Scientist: The target is the putative beta-lactamase-inhibitor-like PepSY-like domain-containing protein from Pricia antarctica.

Target sequence: MNARTMLKYGLASMLYKAVSWKQKLPCRAVIKSFNKKFPKAKYTSWQRMAGTVWEAAFLWQDKEHTALFDESGLWLETHTYMPLGNVPIAVRESFRNENTPEALVKVFQLKTPQGTYYEFQIYKGQDPLKMGYDAQGKRIENSIL

Starting antibody Fv: VH: QVQLVQSGAEVKKPGSSVKVSCKASGGKRSMFTMSWVRQAPGQGLEWMGWIIFENGKTNYAQKFQGRVIITADESSNTAYMELNSLKSEDTAVYYCAKRGAQPRDPYDGGWGEMKEIWGQGTMVTVSS VL: DIVLTQTPLSLPVSLGDQASISCRSSQSVLDSEGNTRLHWYLQKPGQSPKLLIYKVSNRASGVPDRFSGSGSGTDFTLKISRVEAEDLGVYFCSQDLYSSPNTFGAGTKLELK

Structure prediction before any mutation:
């Protein structure tokens, strides 16, 4: 059970401790790098991703994040759930110009060593669809997402 | 390697219910839709419905409306299909199928590859 | 519901033959995005279905280029340029137009003579 789920159901403090006891954790290098980058993060849960990548899901500065690290502890990226109103105006305008007014599902701020980007997630019927923008509202390569 | 793992085979009596699970692997940021499709022995494929994990929105085939309940548990990354009031005609292999996000092409505005994977199937046998 | 009619229902072949499978829809499967929502699946004996072709003519990852899809309007075709033993099984066309329930064709069994 991850930090997002525990927060969603209001059981985070007690249930997180039980889940953390059972979960496999990454090596000390990853944990040390995480604690340095996200001091006072709460309700952290870890999951091994494909290959050699670790994902942390956690609460930090009262926002839900996921962050990826390689097994040496190198930070790769952070996704932060973002209400549409907090997305830069240029990005919101670019999205509206490319899409009809549909029910927006979710927007994430993606931080990487190379920059900050915005990922929009929508659904057309059963199709999940995504697209990304830089902070100036310019479309970005799908490989960044 | 299989990204969808379904619960094991079940034998049920007419009038009872069955609940099949389908666990997806992958990161918490994955957006996807899970469909349920069944196949009676020697027969073709029959779509039952789908669910969007993000908001729980479902769409059911009319044939199953009122008998099928599709749900999702985000904490375990698992979808469930419950079929009620079972009849012998409900004997089938039940599949889940995951459809993941299609990225929009930044150059021509088209959508990227439609990616879909299927679970191994769950045999449900309904007999007296 | 949109009815998909596949022909033939059984297609006996020799290895190396060209194979052609037809799927006809009872109405348009063109969505508001301009996509024709017609797809092809292969189910090998004892296995789950696997997506082969999506949106008429696009091969899914890992699908050999001997598979091709074509068609327009309500008439669609899947072709296999040279049948190999691993191609044997049942082929289904499918539609998932947003405004309609998903449906499958009845299937075409590709089998050795």
């Amino acid at each position: 059970m991850n930090a997002r789920t525990m927060l969603k159901y209001g059981l985070a403090s007690m249930l997180y401790k039980a889940v953390s006891w059972k979960q496999k954790l990454p090596c000390r290098a990853v944990i040390k790098s995480f604690n340095k980058k996200f001091p006072k993060a709460k309700y952290t849960s870890w999951q091994r991703m494909a290959g050699t990548v670790w994902e942390a899901a956690f609460l930090w500065q009262d926002k839900e994040h996921t962050a990826l690290f390689d097994e040496s502890g190198l930070w790769l990226e952070t996704h932060t759930y973002m209400p549409l109103g907090n997305v830069p105006i240029a990005v919101r305008e670019s999205f509206r110009n490319e899409n009809t007014p549909e029910a927006l599902v979710k927007v994430f701020q993606l931080k990487t060593p190379q920059g900050t980007y915005y990922e929009f997630q929508i659904y057309k019927g059963q199709d999940p669809l995504k697209m990304g923008y830089d902070a100036q509202g310019k479309r970005i390569e799908n490989s960044i997402l | 390697q299989v990204q969808l793992v379904q619960s094991g085979a079940e034998v049920k009596k007419p009038g009872s219910s069955v609940k099949v699970s389908c666990k997806a692997s992958g990161g918490k940021r994955s957006m996807f839709t899970m469909s349920w499709v069944r196949q009676a022995p020697g027969q073709g494929l029959e779509w039952m419905g789908w669910i969007i994990f993000e908001n729980g929105k479902t769409n059911y085939a009319q044939k199953f409306q009122g008998r099928v309940i599709i749900t999702a548990d985000e904490s375990s990354n698992t979808a469930y299909m419950e079929l009620n009031s079972l009849k012998s005609e409900d004997t089938a292999v039940y599949y889940c199928a995951k459809r993941g996000a299609q990225p929009r092409d930044p150059y021509d505005g088209g959508w990227g590859e439609m990616k879909e994977i299927w679970g191994q199937g769950t045999m449900v046998t309904v007999s007296s | 519901d949109i009815v998909l009619t596949q022909t033939p229902l059984s297609l006996p072949v020799s290895l190396g033959d060209q194979a052609s499978i037809s799927c006809r829809s009872s109405q348009s499967v063109l969505d508001s995005e301009g996509n024709t929502r017609l797809h092809w699946y292969l189910q090998k004996p004892g296995q789950s279905p696997k997506l082969l072709i999506y949106k008429v003519s696009n091969r899914a990852s890992g699908v050999p280029d001997r598979f091709s899809g074509s068609g327009s309007g309500t008439d669609f075709t899947l072709k296999i340029s040279r049948v190999e033993a691993e191609d044997l099984g049942v082929y289904f066309c499918s539609q998932d137009l947003y405004s309609s329930p998903n449906t499958f064709g009845a299937g075409t069994k590709l089998e050795l003579k």

All structures and binding outcomes here are predicted from modeled complexes, not measured.

The first step is H:E54I, numbering sequentially along each chain, with H: for heavy, L: for light and target residues unprefixed. This CDR-H2 glutamate lies against V105, K106 and Y123 and forms a salt bridge with K106. Briefly, what does the mutation do to predicted binding?

Colleague: Impairs it. Isoleucine still touches V105 and K106, but loses Y123 and the salt bridge, which probably explains the drop.

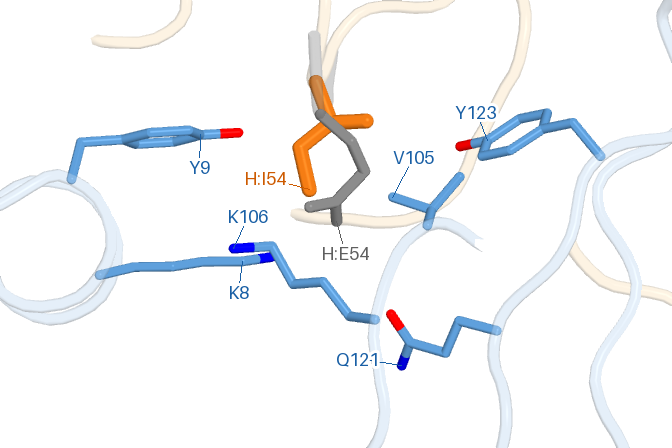
H:E54I near V105, K106 and Y123, with the old side chain gray, the new one orange and target residues blue. Each close-up shows one of several predicted models, with close polar atoms joined by dashes; a bond that most other predictions lack is treated as absent in the text.

Scientist: H:E113, in CDR-H3, has no stable target contact. How is modeled binding affected by H:E113K?

Colleague: Positively, so this becomes the baseline. Lysine makes no stable contact either, but the pose shifts: H:R104 gains a salt bridge with E77, while H:R29 loses one with E55. The benefit seems indirect.

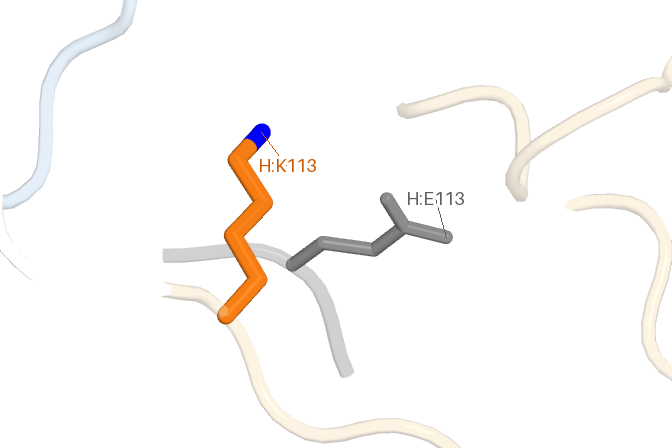
H:E113K, with the old binder overlaid on the new pose and no target residue close enough to show.

Scientist: H:P103, in the same loop, only grazes K130. Summarise the predicted consequence of H:P103S.

Colleague: Reduced binding. Serine also just grazes K130, and H:W111 and H:M114 lose contact with Y117 and P128, respectively. It may give up proline's rigidity without adding a useful bond.

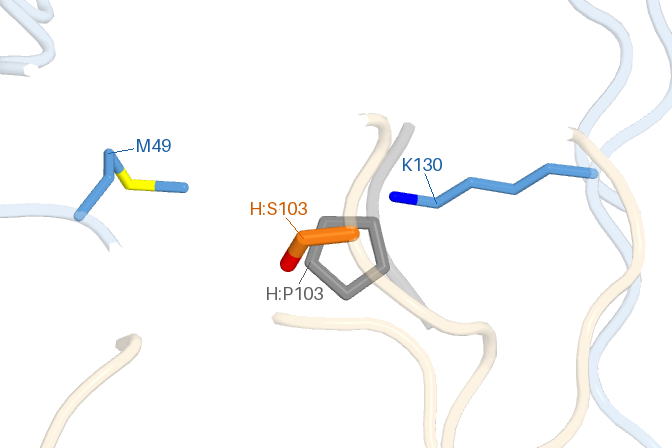
H:P103S near M49 and K130.

Scientist: H:D108 brushes L145, while L:E33, in CDR-L1, forms a salt bridge with K124. What is the expected affinity change for H:D108P/L:E33D?

Colleague: A decrease. The shorter aspartate keeps the bridge, but proline finds no stable contact, the pose moves and H:Y107 leaves L76. Proline might distort CDR-H3, though neither mutation is isolated.

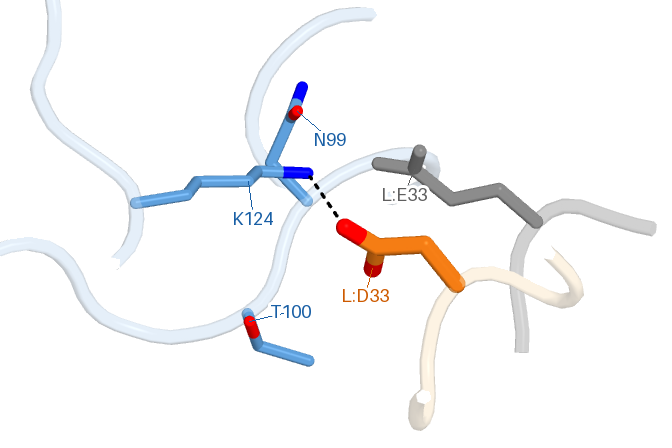
L:E33D near N99, T100 and K124.

Scientist: The H:F32 backbone hydrogen-bonds to Y123, and H:R99 rests on Q126 and pairs with D127. What does H:F32N/H:R99L do to predicted binding?

Colleague: Impairs it severely. The complex cannot be modeled with confidence, so there are no reliable contacts to explain why.

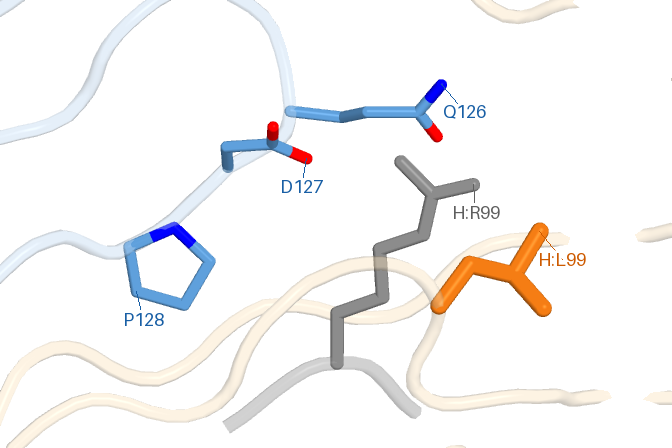
H:R99L, overlaid on the earlier pose, near Q126, D127 and P128.

Scientist: H:A101 sits against P128 and K130, and L:Y98, in CDR-L3, against K124. How is modeled binding affected by H:A101F/L:Y98A?

Colleague: Very negatively. Phenylalanine adds L129, but alanine leaves K124 and only skims Q126, and the pose shifts. Crowding from the new ring, loss of the tyrosine, or both could be responsible.

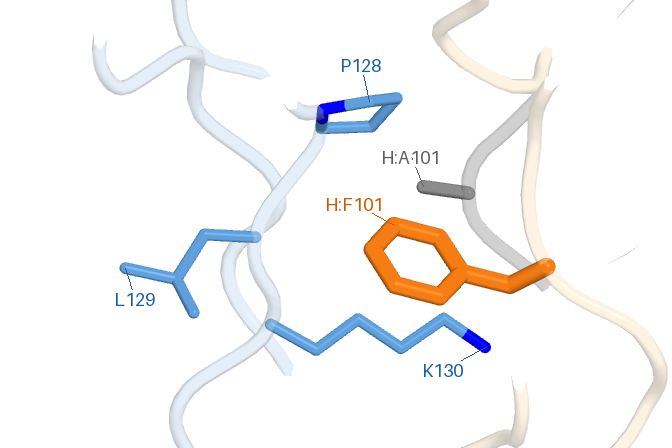
H:A101F near P128, L129 and K130, with the old binder overlaid on the new pose.

Scientist: H:S35 hydrogen-bonds to Q126, and L:R37 forms a salt bridge with D127. Summarise the prediction for H:S35Q/L:R37H.

Colleague: Essentially unaltered binding, so the baseline stays. Glutamine loses the hydrogen bond and histidine hardly reaches D127. Other partners of Q126 and D127, such as H:R99, may suffice.

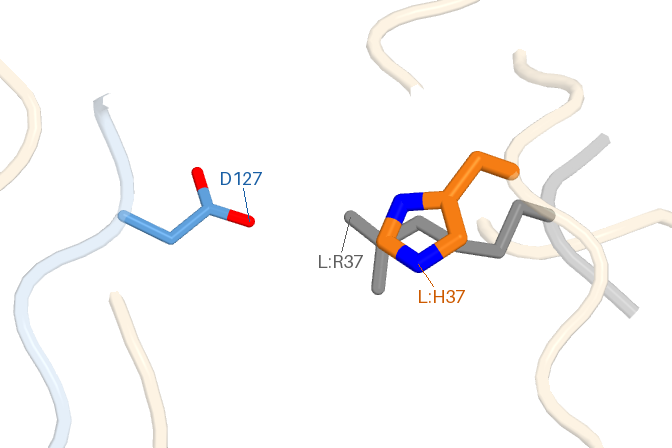
L:R37H near D127.

Scientist: H:P106, in CDR-H3, nestles against L76 and E77. What is the expected affinity change for H:P106R?

Colleague: A large decrease. Arginine forms a salt bridge with E77, but the L76 contact goes and the pose shifts. A compact, nonpolar ring probably fits this surface and shapes the loop better than a long, charged chain.

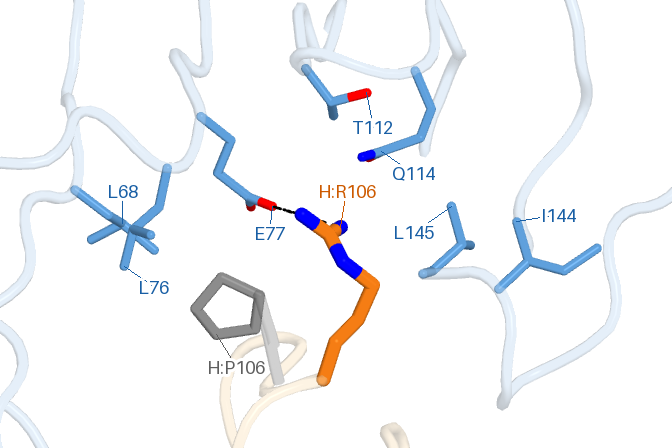
H:P106R near L68, L76 and E77.

Scientist: L:Y98 leans on K124, and L:N102 hydrogen-bonds to Q126. Briefly, L:Y98L/L:N102R and predicted binding?

Colleague: They impair it. Leucine only brushes G125 and Q126, and arginine has no stable partner. L:D96 picks up hydrogen bonds to Q126, but H:S35 and H:R99 lose contact with it. Either mutation could be unsettling the fit around this target loop.

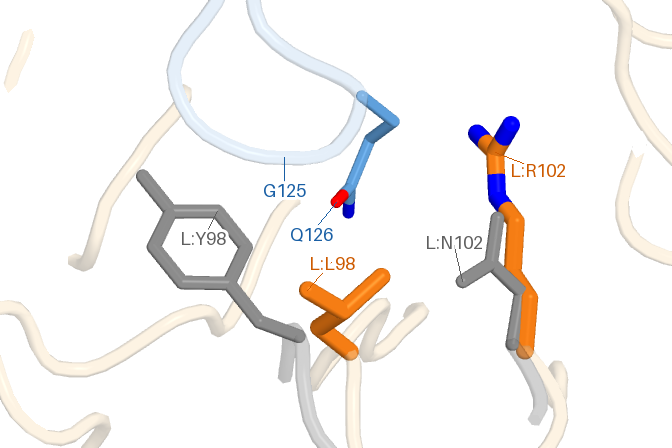
L:Y98L/L:N102R near G125 and Q126, with the old binder overlaid on the new pose.

Scientist: H:P103 is in faint contact with K130, as H:G110 is with S143. How is modeled binding affected by H:P103N/H:G110K?

Colleague: Positively, and both are carried forward. Asparagine hydrogen-bonds to K130, lysine settles against S143, and the H:G112 backbone gains a hydrogen bond to N142. Together they appear to secure CDR-H3 against K130 and the target's C-terminal tail.

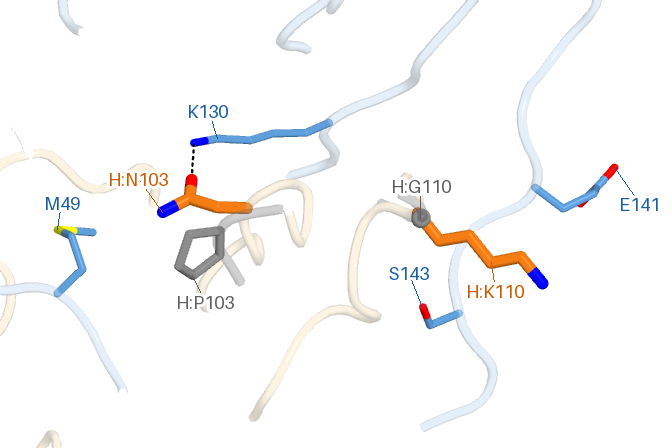
H:P103N/H:G110K near K130, E141 and S143.

Scientist: So H:N103 now hydrogen-bonds to K130. Summarise the predicted consequence of H:N103Q.

Colleague: Sharply reduced binding. The bond disappears, the pose moves, and H:W111 loses L110 and E119. Glutamine offers the same amide on a longer arm, so reach seems critical, which also fits the shorter serine making no such bond.

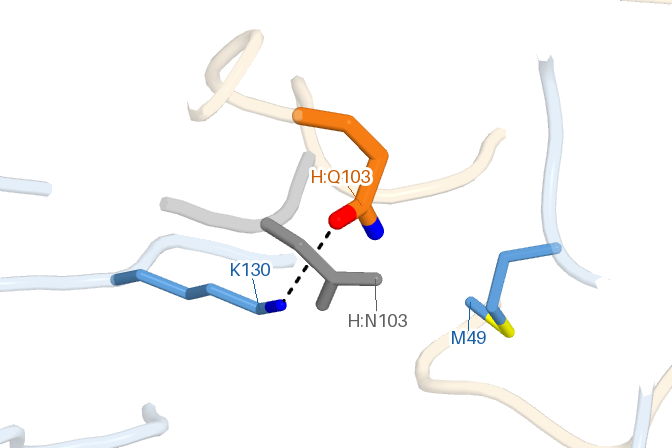
H:N103Q near M49 and K130.

Scientist: H:F32, in CDR-H1, bonds to Y123 through its backbone. What is the expected affinity change for H:F32Y?

Colleague: None to speak of, and phenylalanine stays. Tyrosine has only a faint contact with Y123, but keeping an aromatic ring may preserve the loop's shape.

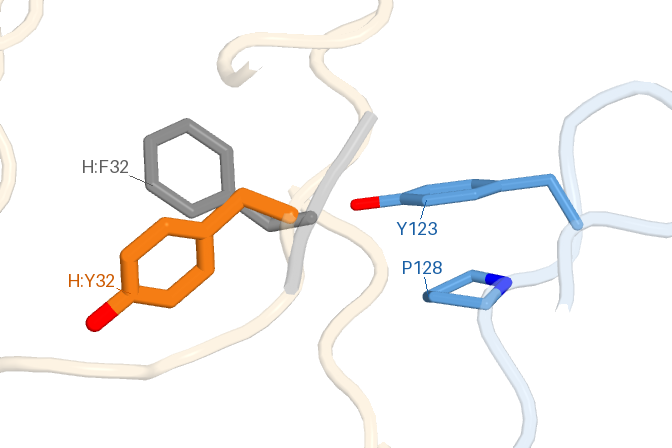
H:F32Y near Y123 and P128.

Scientist: H:D108 now skims S143, and L:S99, in CDR-L3, has no stable target contact. Briefly, H:D108L/L:S99D and predicted binding?

Colleague: They improve it, giving a new baseline. Leucine packs against I144, while H:K113 loses its packing there, and L:D99 remains without a partner. The hydrophobic match is the likelier cause, though neither mutation is tested alone.

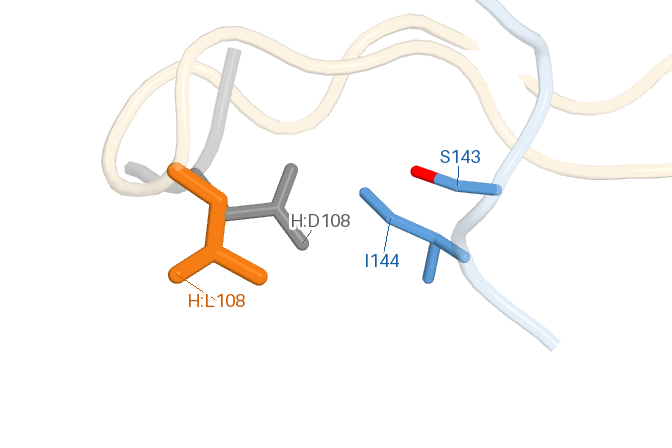
H:D108L near S143 and I144.

Scientist: H:W111 lies among L110, E119, K130, G132, I140 and N142. It hydrogen-bonds to E119 and pairs its backbone with S143 and I144. How is modeled binding affected by H:W111N?

Colleague: Very negatively. Asparagine holds none of those contacts, the pose shifts, and H:R104 loses E77. Tryptophan probably anchors the loop, combining a broad nonpolar face with a hydrogen-bond donor.

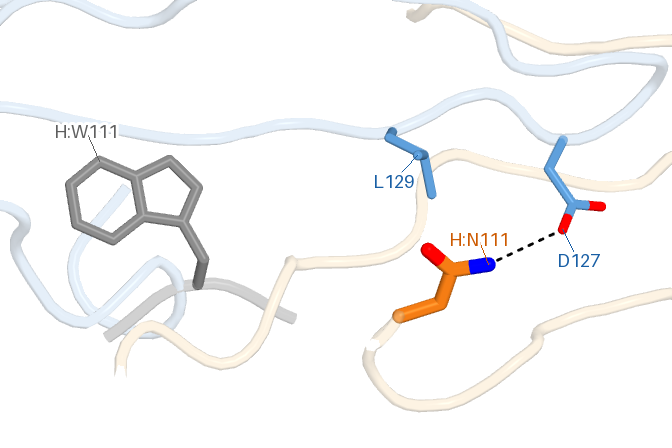
H:W111N near D127 and L129, with the old binder overlaid on the new pose.

Scientist: H:R29 sits near the like-charged K130, while H:R99 touches Q126 and pairs with D127. Summarise the prediction for H:R29E/H:R99Y.

Colleague: About the same binding, so neither is kept. Glutamate removes the like-charge pairing but finds no partner, and tyrosine keeps Q126 without the salt bridge. The effects may cancel, or both may be small.

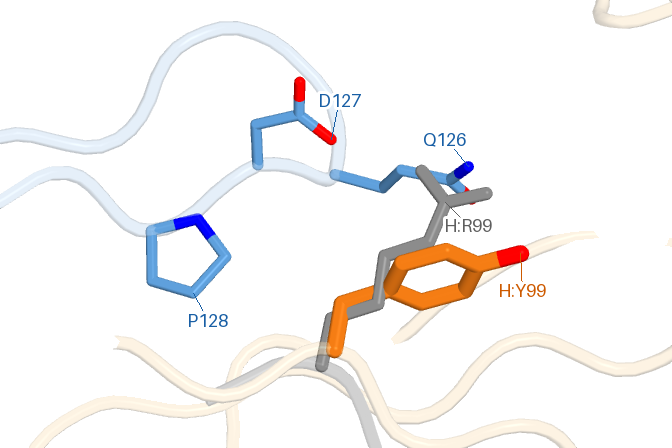
H:R99Y near Q126, D127 and P128.

Scientist: H:G27, in CDR-H1, has no stable contact, and H:A101 fits against P128, L129 and K130. What is the expected affinity change for H:G27S/H:A101I?

Colleague: A large decrease. Serine grazes Q47 and M49, and isoleucine keeps alanine's neighbors, but hydrogen bonds from H:N103 to K130, H:W111 to S143 and H:G112 to N142 vanish. As with phenylalanine, extra bulk may displace CDR-H3, though both variants carry another mutation.

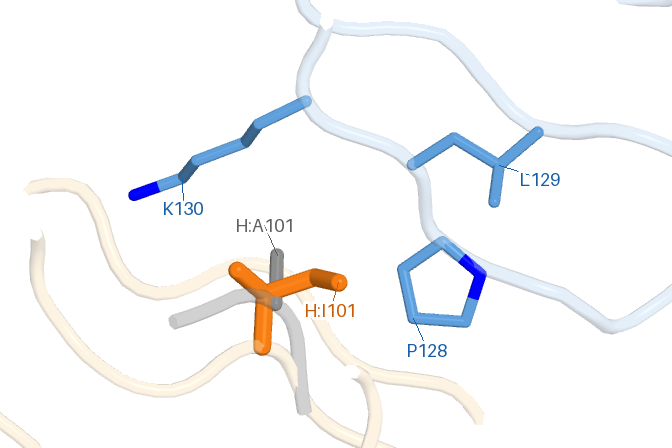
H:A101I near P128, L129 and K130.

Scientist: Which design comes out best?

Colleague: The one carrying H:P103N/H:D108L/H:G110K/H:E113K/L:S99D. Its predicted binding is far better than the starting design's, with a confidently modeled interface.

Final sequence: VH: QVQLVQSGAEVKKPGSSVKVSCKASGGKRSMFTMSWVRQAPGQGLEWMGWIIFENGKTNYAQKFQGRVIITADESSNTAYMELNSLKSEDTAVYYCAKRGAQNRDPYLGKWGKMKEIWGQGTMVTVSS VL: DIVLTQTPLSLPVSLGDQASISCRSSQSVLDSEGNTRLHWYLQKPGQSPKLLIYKVSNRASGVPDRFSGSGSGTDFTLKISRVEAEDLGVYFCSQDLYDSPNTFGAGTKLELK

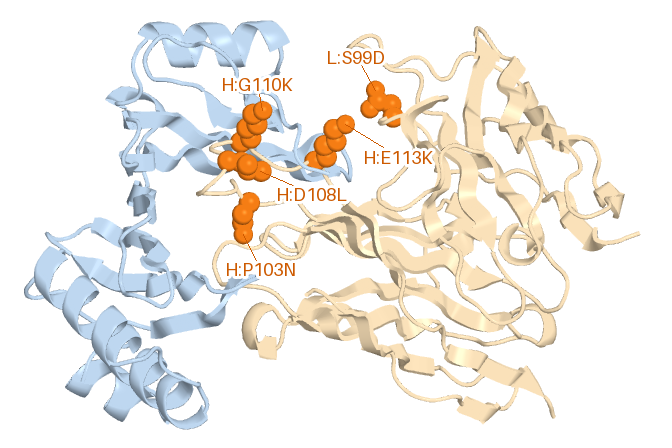
The final complex, with the target pale blue, the binder pale orange and side chains that differ from the start as orange spheres.

Scientist: What does this target want from a binder?

Colleague: The predictions favor a CDR-H3 fitted against K130, the neighboring strands and the C-terminal tail. They favor tryptophan at H:111 between L110, E119 and I140, proline at H:106 against L68 and L76, and asparagine at H:103 to bond with K130. Lysine beats glutamate at H:113. With less certainty, they favor leucine at H:108 and lysine at H:110 beside I144, and a small alanine at H:101.

Around Y123 to D127, they support keeping glutamate at H:54 and an aromatic ring at H:32, and probably L:Y98 and L:N102. Individual salt bridges to D127 look more dispensable.

They argue against shrinking the tryptophan, lengthening the asparagine, adding bulk at H:101, or trading the packing of H:P106 for a salt bridge.